User: How does a nanobody grip a strand surface where aromatic and aliphatic side chains lie beside acidic loops? The target is a TIGR03943 family putative permease subunit from an unclassified Curtobacterium, possibly one domain of it.

Target: MGSASLSDATGAGAPVSLLGSESVDTSGYGVKDWAALIRQSTDTTALVGRELTLTGFVVPGSDDTFTLTRFVVSCCAVDAQPVGIGVTTDGTPPPENQWVRVEGALAANPDTSSDARLVIRAATVTRVGQPSDPYEY

Starting nanobody: QVQLAETGGGLVQPGGARTLSCAASESTIKFVKMGWYRQAPGKPRELVAEILNTRITKYGDSLKGRFTISRDNAANTVNLQMNNLAPEDTALYYCNAMRMRLGRVYDYWGQGTQVTVSS

Co-folded model of the target and the binder:
């Protein structure tokens, strides 16, 4: 519950709003948006349990994991950039490059040696076709 | 560790054609993106062409229609067919490949191969 007032103590402090979006409505979030939210959050325990549904392609990970991946195209970069979120699953991960829809919830990454603090604990992983527009913006 | 080796550069006459090829030293590493960039003297490096593991291609704005990128995932190679070359295409051409592992992006670059279009 630490909320230091910006007008107080440490003098000319930087009034930096480092938190990405407010936790209002994430129903429109893609892989890029969730990855950014996780990366920007200083306390990721607040995100644990958040339910999400995302579509992307599989990049293989360890035994029962994969990275759910999308390419992002922005106005400031000419070339596409990959973004991803780790996914843990009970079953065999889908094949490399398979497009999937993942339904699940954010969970603490059980691999404590990883820099990725959160992963998606998949409830379902459904194979889908590649979207007609495979990019996120 | 992973090394990218470009071949196919050299001197070419205006209107000519060239195929650049780039091979990765590790055939088992899967790249989510491979591509070609170029840098002319005094200019920033720019995208020539990229091809994603989803087989989607993208070209630099002024290059569409003259250049064609393709990749062979089994051989871990990426090729750039350049047609109707002009002096403005003179540059050092770099191979680029990206892999994603555990949410991290790893970016690899070749040494570059010079293409010179005689004036």
């Amino acid at each position: 519950m630490g909320s230091a007032s910006l007008s107080d103590a440490t003098g000319a402090g930087a009034p930096v709003s480092l938190l990405g979006s407010e936790s209002v409505d994430t129903s429109g979030y893609g892989v890029k948006d969730w990855a950014a939210l996780i990366r920007q959050s200083t306390d990721t325990t607040a995100l644990v349990g958040r339910e999400l549904t995302l579509t992307g392609f599989v990049v293989p990970g360890s035994d029962d994991t994969f990275t759910l991946t999308r390419f992002v195209v922005s106005c400031c970069a000419v070339d596409a950039q990959p973004v991803g979120i780790g996914v843990t699953t009970d079953g065999t991960p889908p094949p490399e490059n398979q497009w999937v829809r993942v339904e699940g919830a954010l969970a603490a990454n059980p691999d404590t040696s990883s820099d990725a603090r959160l992963v998606i604990r998949a409830a379902t992983v459904t194979r889908v076709g590649q979207p007609s527009d495979p990019y996120e913006y | 560790q992973v090394q990218l080796a470009e071949t196919g550069g050299g001197l070419v006459q205006p209107g000519g054609a060239r195929t650049l090829s780039c091979a990765a030293s590790e055939s088992t590493i899967k790249f989510v993106k491979m591509g070609w960039y170029r840098q002319a003297p005094g200019k920033p490096r720019e995208l020539v062409a990229e091809i994603l593991n989803t087989r989607i291609t993208k070209y630099g704005d002024s290059l569409k229609g003259r250049f064609t990128i393709s990749r062979d995932n089994a051989a871990n190679t990426v090729n750039l067919q350049m047609n109707n070359l002009a002096p403005e295409d003179t540059a050092l051409y770099y191979c680029n490949a990206m892999r994603m592992r555990l949410g991290r992006v790893y970016d690899y670059w070749g040494q570059g191969t010079q293409v010179t279009v005689s004036s």

Advisor: It has to cover nonpolar patches while giving partners to the polar groups it buries. All structures and outcomes here are computed, not measured. Numbering is sequential along each chain, not an antibody scheme; substitutions are in the binder, and the residues they contact are the target's.

User: What does Lys33Gln/Met100Leu do to the starting design?

Advisor: Lys33 in CDR1 touches Phe71, pairs with Asp79 and hydrogen-bonds to the Ala80 backbone; Met100 in CDR3 lies across Thr67, Thr69, Pro82 and Val83. The variant comes out far behind in the prediction. It has no reliable placement, and neither substitution can be blamed alone.

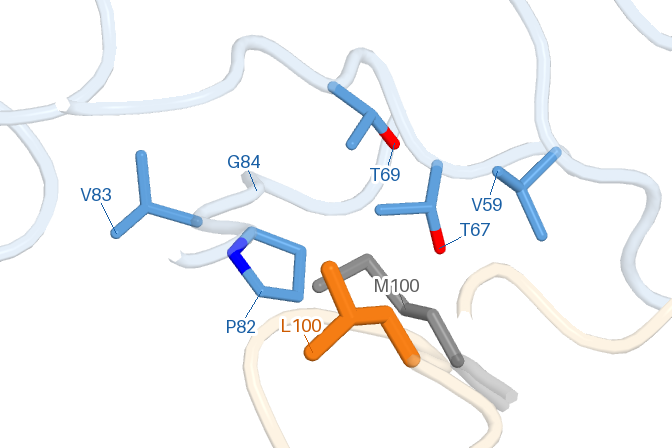
Met100Leu near the target's Thr67, Thr69 and Pro82, with the old side chain gray, the new orange and target residues blue. These views use one predicted model apiece and draw its polar contacts as dashes; the text goes by what most predictions agree on, which may be fewer bonds.

User: And Leu52Val, in CDR2?

Advisor: Leu52 rests against Phe71 and Tyr135. The substitution is computed to be unfavorable. No dependable binding mode emerges; valine may be too short to cover the rings.

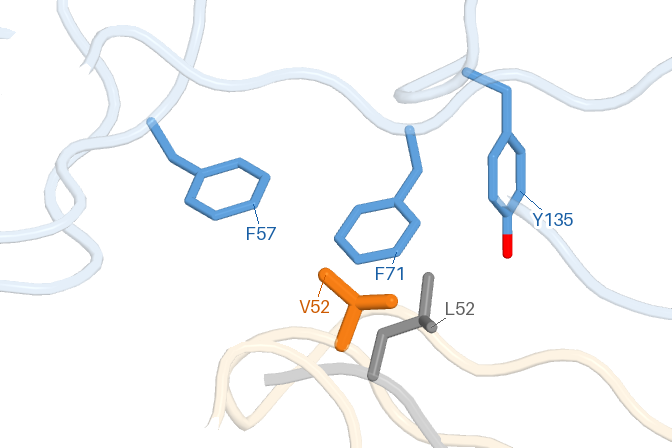
Leu52Val with the target's Phe57, Phe71 and Tyr135.

User: What about Arg104Ile, in CDR3?

Advisor: Arg104 forms a salt bridge with Asp115. This variant comes out far ahead in the prediction and becomes the running best. Ile104 nestles against Asp115 and Ala116, suggesting that compact packing suits this loop better than a flexible charge pair.

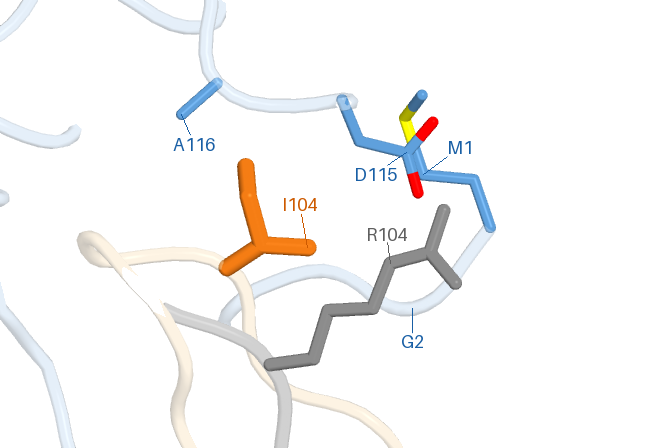
Arg104Ile with the target's Asp115 and Ala116.

User: How does Met98Gln/Gly103Ala fare?

Advisor: In CDR3, Met98 touches Pro82, and the Gly103 backbone hydrogen-bonds to Thr67. The pair is computed to be strongly unfavorable. Gln98 still meets Pro82, while Ala103 touches Gly84 but loses the bond. The added methyl may distort the loop, though glutamine's polarity could also contribute.

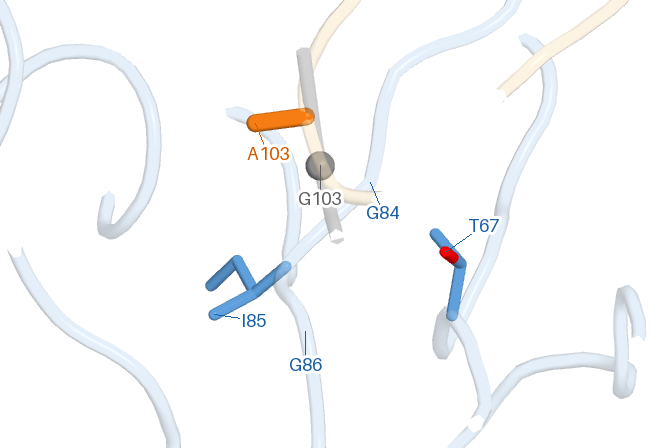
Gly103Ala with the target's Thr67 and Gly84.

User: What happens with the neighboring Leu102Asn?

Advisor: Leu102 covers Thr65 and Gly86, and its backbone bonds to Thr67 and Gly86. Asparagine comes out behind in the prediction. It keeps the Thr67 bond and adds one to Ser114, which apparently cannot repay the lost packing and Gly86 bond.

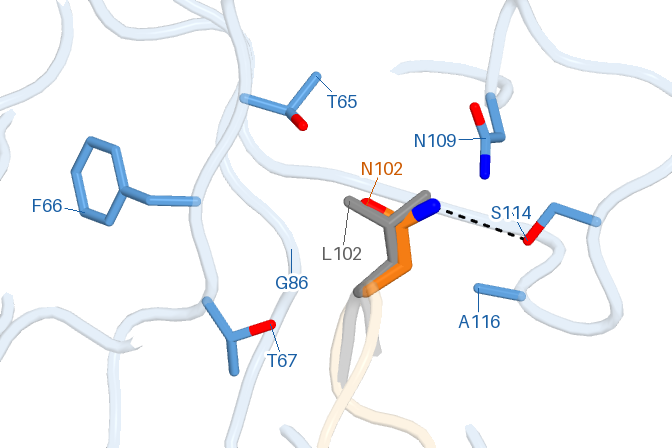
Leu102Asn with the target's Thr65, Thr67, Gly86 and Ser114.

User: And Val32Met, in CDR1?

Advisor: Val32 sits against Val59 and Pro82. The prediction puts methionine far behind. The binder finds no convincing position, perhaps because the longer side chain overfills the space.

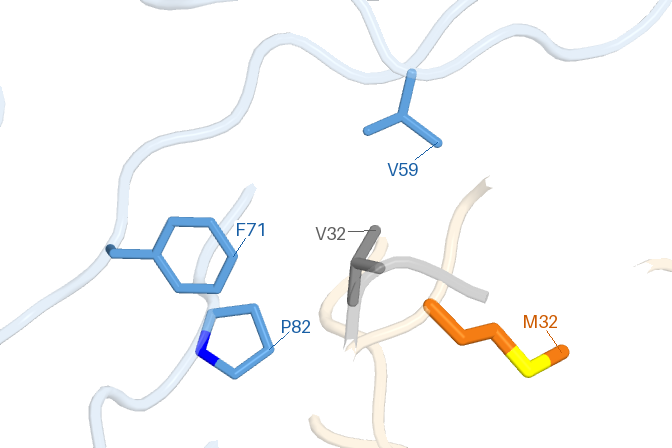
Val32Met, overlaid on the earlier pose, with the target's Val59, Phe71 and Pro82.

User: What does Lys33Tyr do?

Advisor: Lys33 holds its Asp79 salt bridge and Ala80 backbone bond. The prediction is essentially unchanged, so lysine stays. Tyr33 only grazes Ala80, while the binder's Leu47 gains contact with Asp79. The salt bridge therefore seems dispensable.

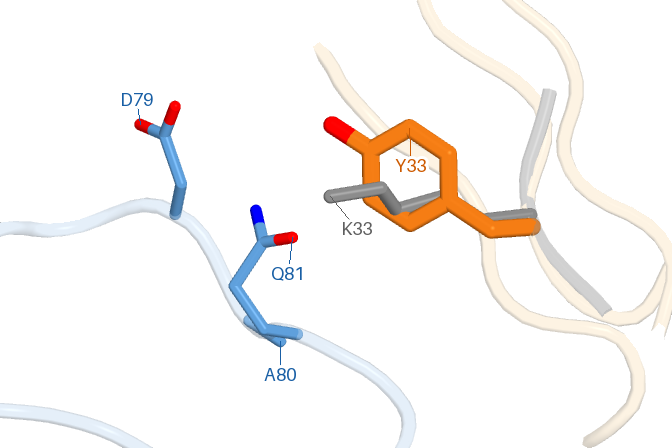
Lys33Tyr with the target's Asp79, Ala80 and Gln81.

User: How about Lys58Arg, in CDR2?

Advisor: Lys58 leans on Val78 and hydrogen-bonds to its backbone. Arginine is computed to be favorable and joins the running best. It keeps that bond and reaches Val73, while the binder's Leu47 meets Asp79. The broad guanidinium group plausibly combines bonding and packing more effectively.

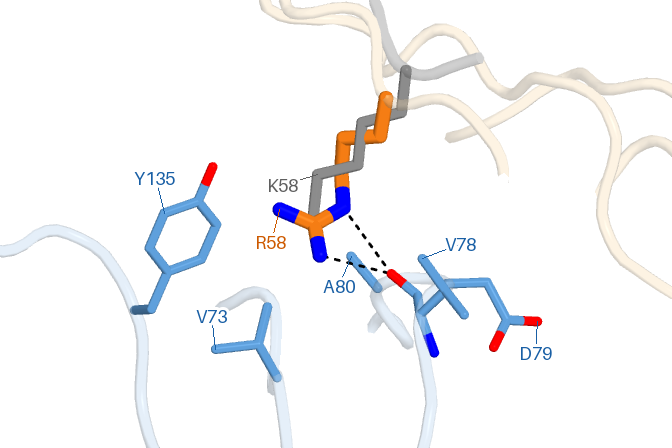
Lys58Arg with the target's Val73, Val78 and Asp79.

User: What about Asn53Ser/Thr54Ile, also in CDR2?

Advisor: In the running best, Asn53 hydrogen-bonds to Asn97 and Thr54 has no consistent partner. Together the substitutions come out ahead in the prediction, and both are kept. Ser53 bonds to Asn97 through side chain and backbone; Ile54 contacts Phe57, Phe71, Asn97 and Trp99. Covering this aromatic cluster is a likely benefit, but the two contributions cannot be separated.

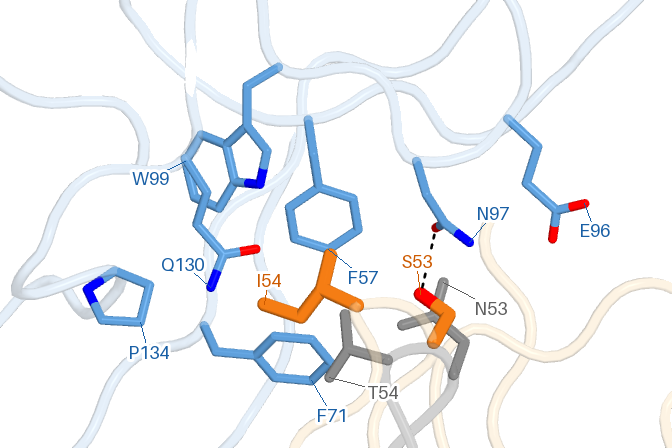
Asn53Ser/Thr54Ile with the target's Phe57, Phe71, Asn97 and Trp99.

User: And Leu52Asp?

Advisor: Leu52 now touches Phe71 and Ala80. Aspartate is computed to be strongly unfavorable. It retains only Phe71, and the binder's Ile54 loses that ring. Burying a carboxylate against a nonpolar surface is probably costly.

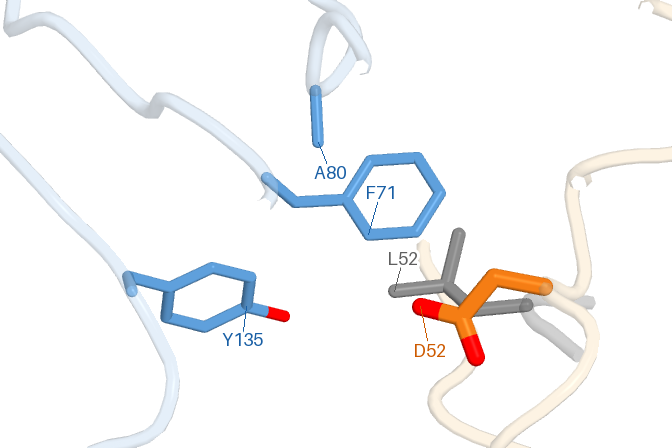
Leu52Asp with the target's Phe71, Ala80 and Tyr135.

User: What does Lys30Arg do in CDR1?

Advisor: Lys30 lies against Glu96 and forms a salt bridge with it. The variant comes out about level in the prediction and is not kept. Arginine makes the same contacts, so either cation seems adequate.

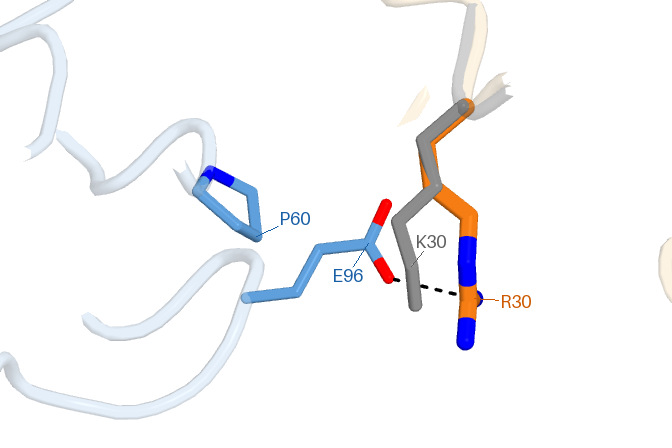
Lys30Arg with the target's Pro60 and Glu96.

User: How does Gly103Lys fare?

Advisor: Gly103 supplies a backbone bond to Thr67. Lysine falls far behind in the prediction. The binder shifts: Lys103 bonds to the Leu6 backbone and pairs with Asp8, while the binder's Val32 leaves Val59 and Pro82. As with alanine, the loop may not accommodate a side chain here.

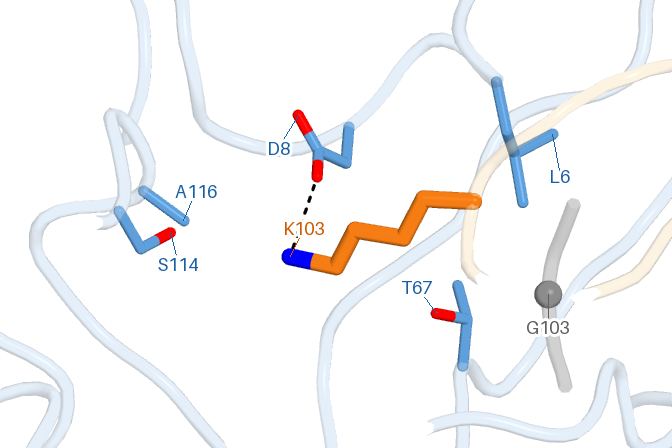
Gly103Lys, with the designs overlaid, near the target's Leu6, Asp8 and Thr67.

User: What happens with Val32Pro/Ser53His?

Advisor: Val32 now contacts Phe57, Val59, Phe71 and Pro82, and Ser53 bonds to Asn97. The combination is computed to be unfavorable by a wide margin. Pro32 keeps only Pro82. His53 still bonds to Asn97 and reaches Phe57 and Phe71, but the binder's Ile54 loses Phe57 and Trp99. Either substitution could be disrupting the nonpolar packing.

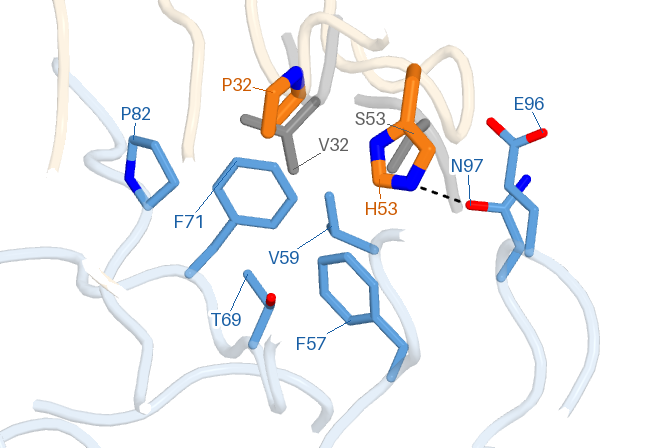
Val32Pro/Ser53His with the target's Phe57, Phe71, Pro82 and Asn97.

User: And Leu52His/Ser53Phe?

Advisor: Leu52 touches Phe71 and Ala80, beside Ser53's bonds to Asn97. This variant comes out behind in the prediction. His52 meets Phe71 and Tyr135, and Phe53 spreads over Phe57, Val59, Pro60, Glu96 and Asn97 without those bonds. The binder's Ile54 loses Phe71 and Trp99, so the new rings may crowd it out.

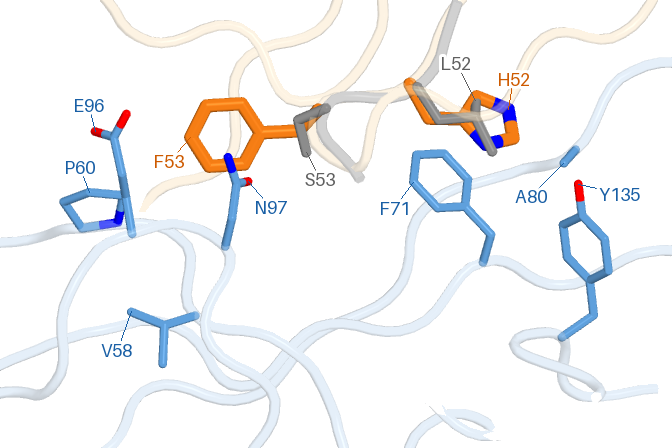
Leu52His/Ser53Phe with the target's Pro60, Phe71, Asn97 and Tyr135.

User: What about Leu102Tyr?

Advisor: Leu102 covers Thr65 and Gly86, with a backbone bond to Thr67. Tyrosine is computed to be roughly neutral, so leucine remains. Tyr102 keeps Thr65 and the Thr67 bond, reaches Asn109, Ser114, Ala116 and Val119, and bonds to Asp111. The binder's Met100 loses Thr67 and Gly84, which may offset those gains.

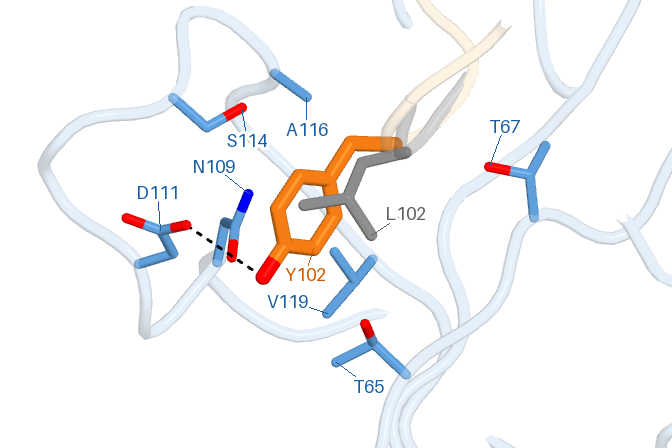
Leu102Tyr with the target's Thr65, Asn109, Asp111 and Val119.

User: How does Ile54Asp/Leu102Gly compare?

Advisor: Ile54 covers Phe57, Phe71, Asn97 and Trp99, and Leu102 covers Thr65 and Gly86. The pair is computed to be unfavorable. Asp54 merely brushes Asn97 and Gln130, while Gly102 keeps only the Thr67 backbone bond. Both remove nonpolar packing, so either may be responsible.

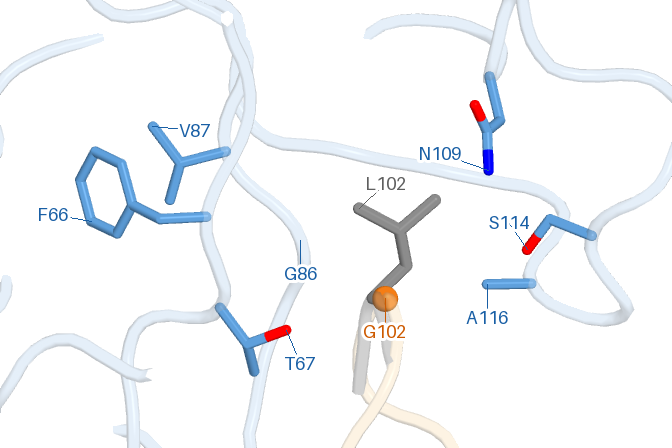
Leu102Gly with the target's Thr67, Gly86 and Ser114.

User: Which design is best overall, and what does this target want?

Advisor: The design carrying Asn53Ser/Thr54Ile/Lys58Arg/Arg104Ile comes out far ahead of the start in the prediction, with a confidently modelled interface.

Its sequence: QVQLAETGGGLVQPGGARTLSCAASESTIKFVKMGWYRQAPGKPRELVAEILSIRITRYGDSLKGRFTISRDNAANTVNLQMNNLAPEDTALYYCNAMRMRLGIVYDYWGQGTQVTVSS

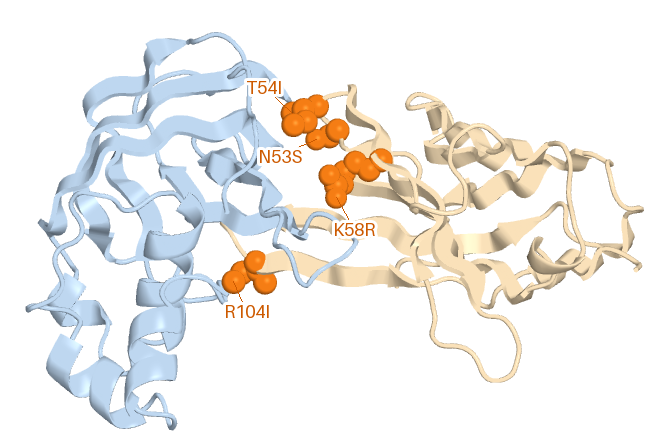
The whole final complex, target pale blue and binder pale orange, with side chains that differ from the start as orange spheres.

The predictions favor well-fitted aliphatic side chains, the binder's Val32, Leu52 and Ile54, over the target's patch around Phe57 and Phe71, with a small Ser53 bonding to Asn97. In CDR3 they favor Ile104 against Asp115 and Ala116, glycine at 103 bonding to Thr67, and leucine or tyrosine at 102 covering Thr65. The binder's Met98 and Met100 touch Pro82, though neither is changed alone.

Among polar contacts, they favor arginine at 58 bonding to the target's Val78 backbone, and accept either lysine or arginine at 30 facing Glu96. The binder's Tyr37, Leu47 and Glu50 also meet the loop around Asp79, but are untested.

They argue against lengthening 32, shortening or charging 52, putting asparagine at 102 and adding a side chain at 103. Bulky rings at 53 and aspartate at 54 also look unpromising, although they appear only in paired substitutions.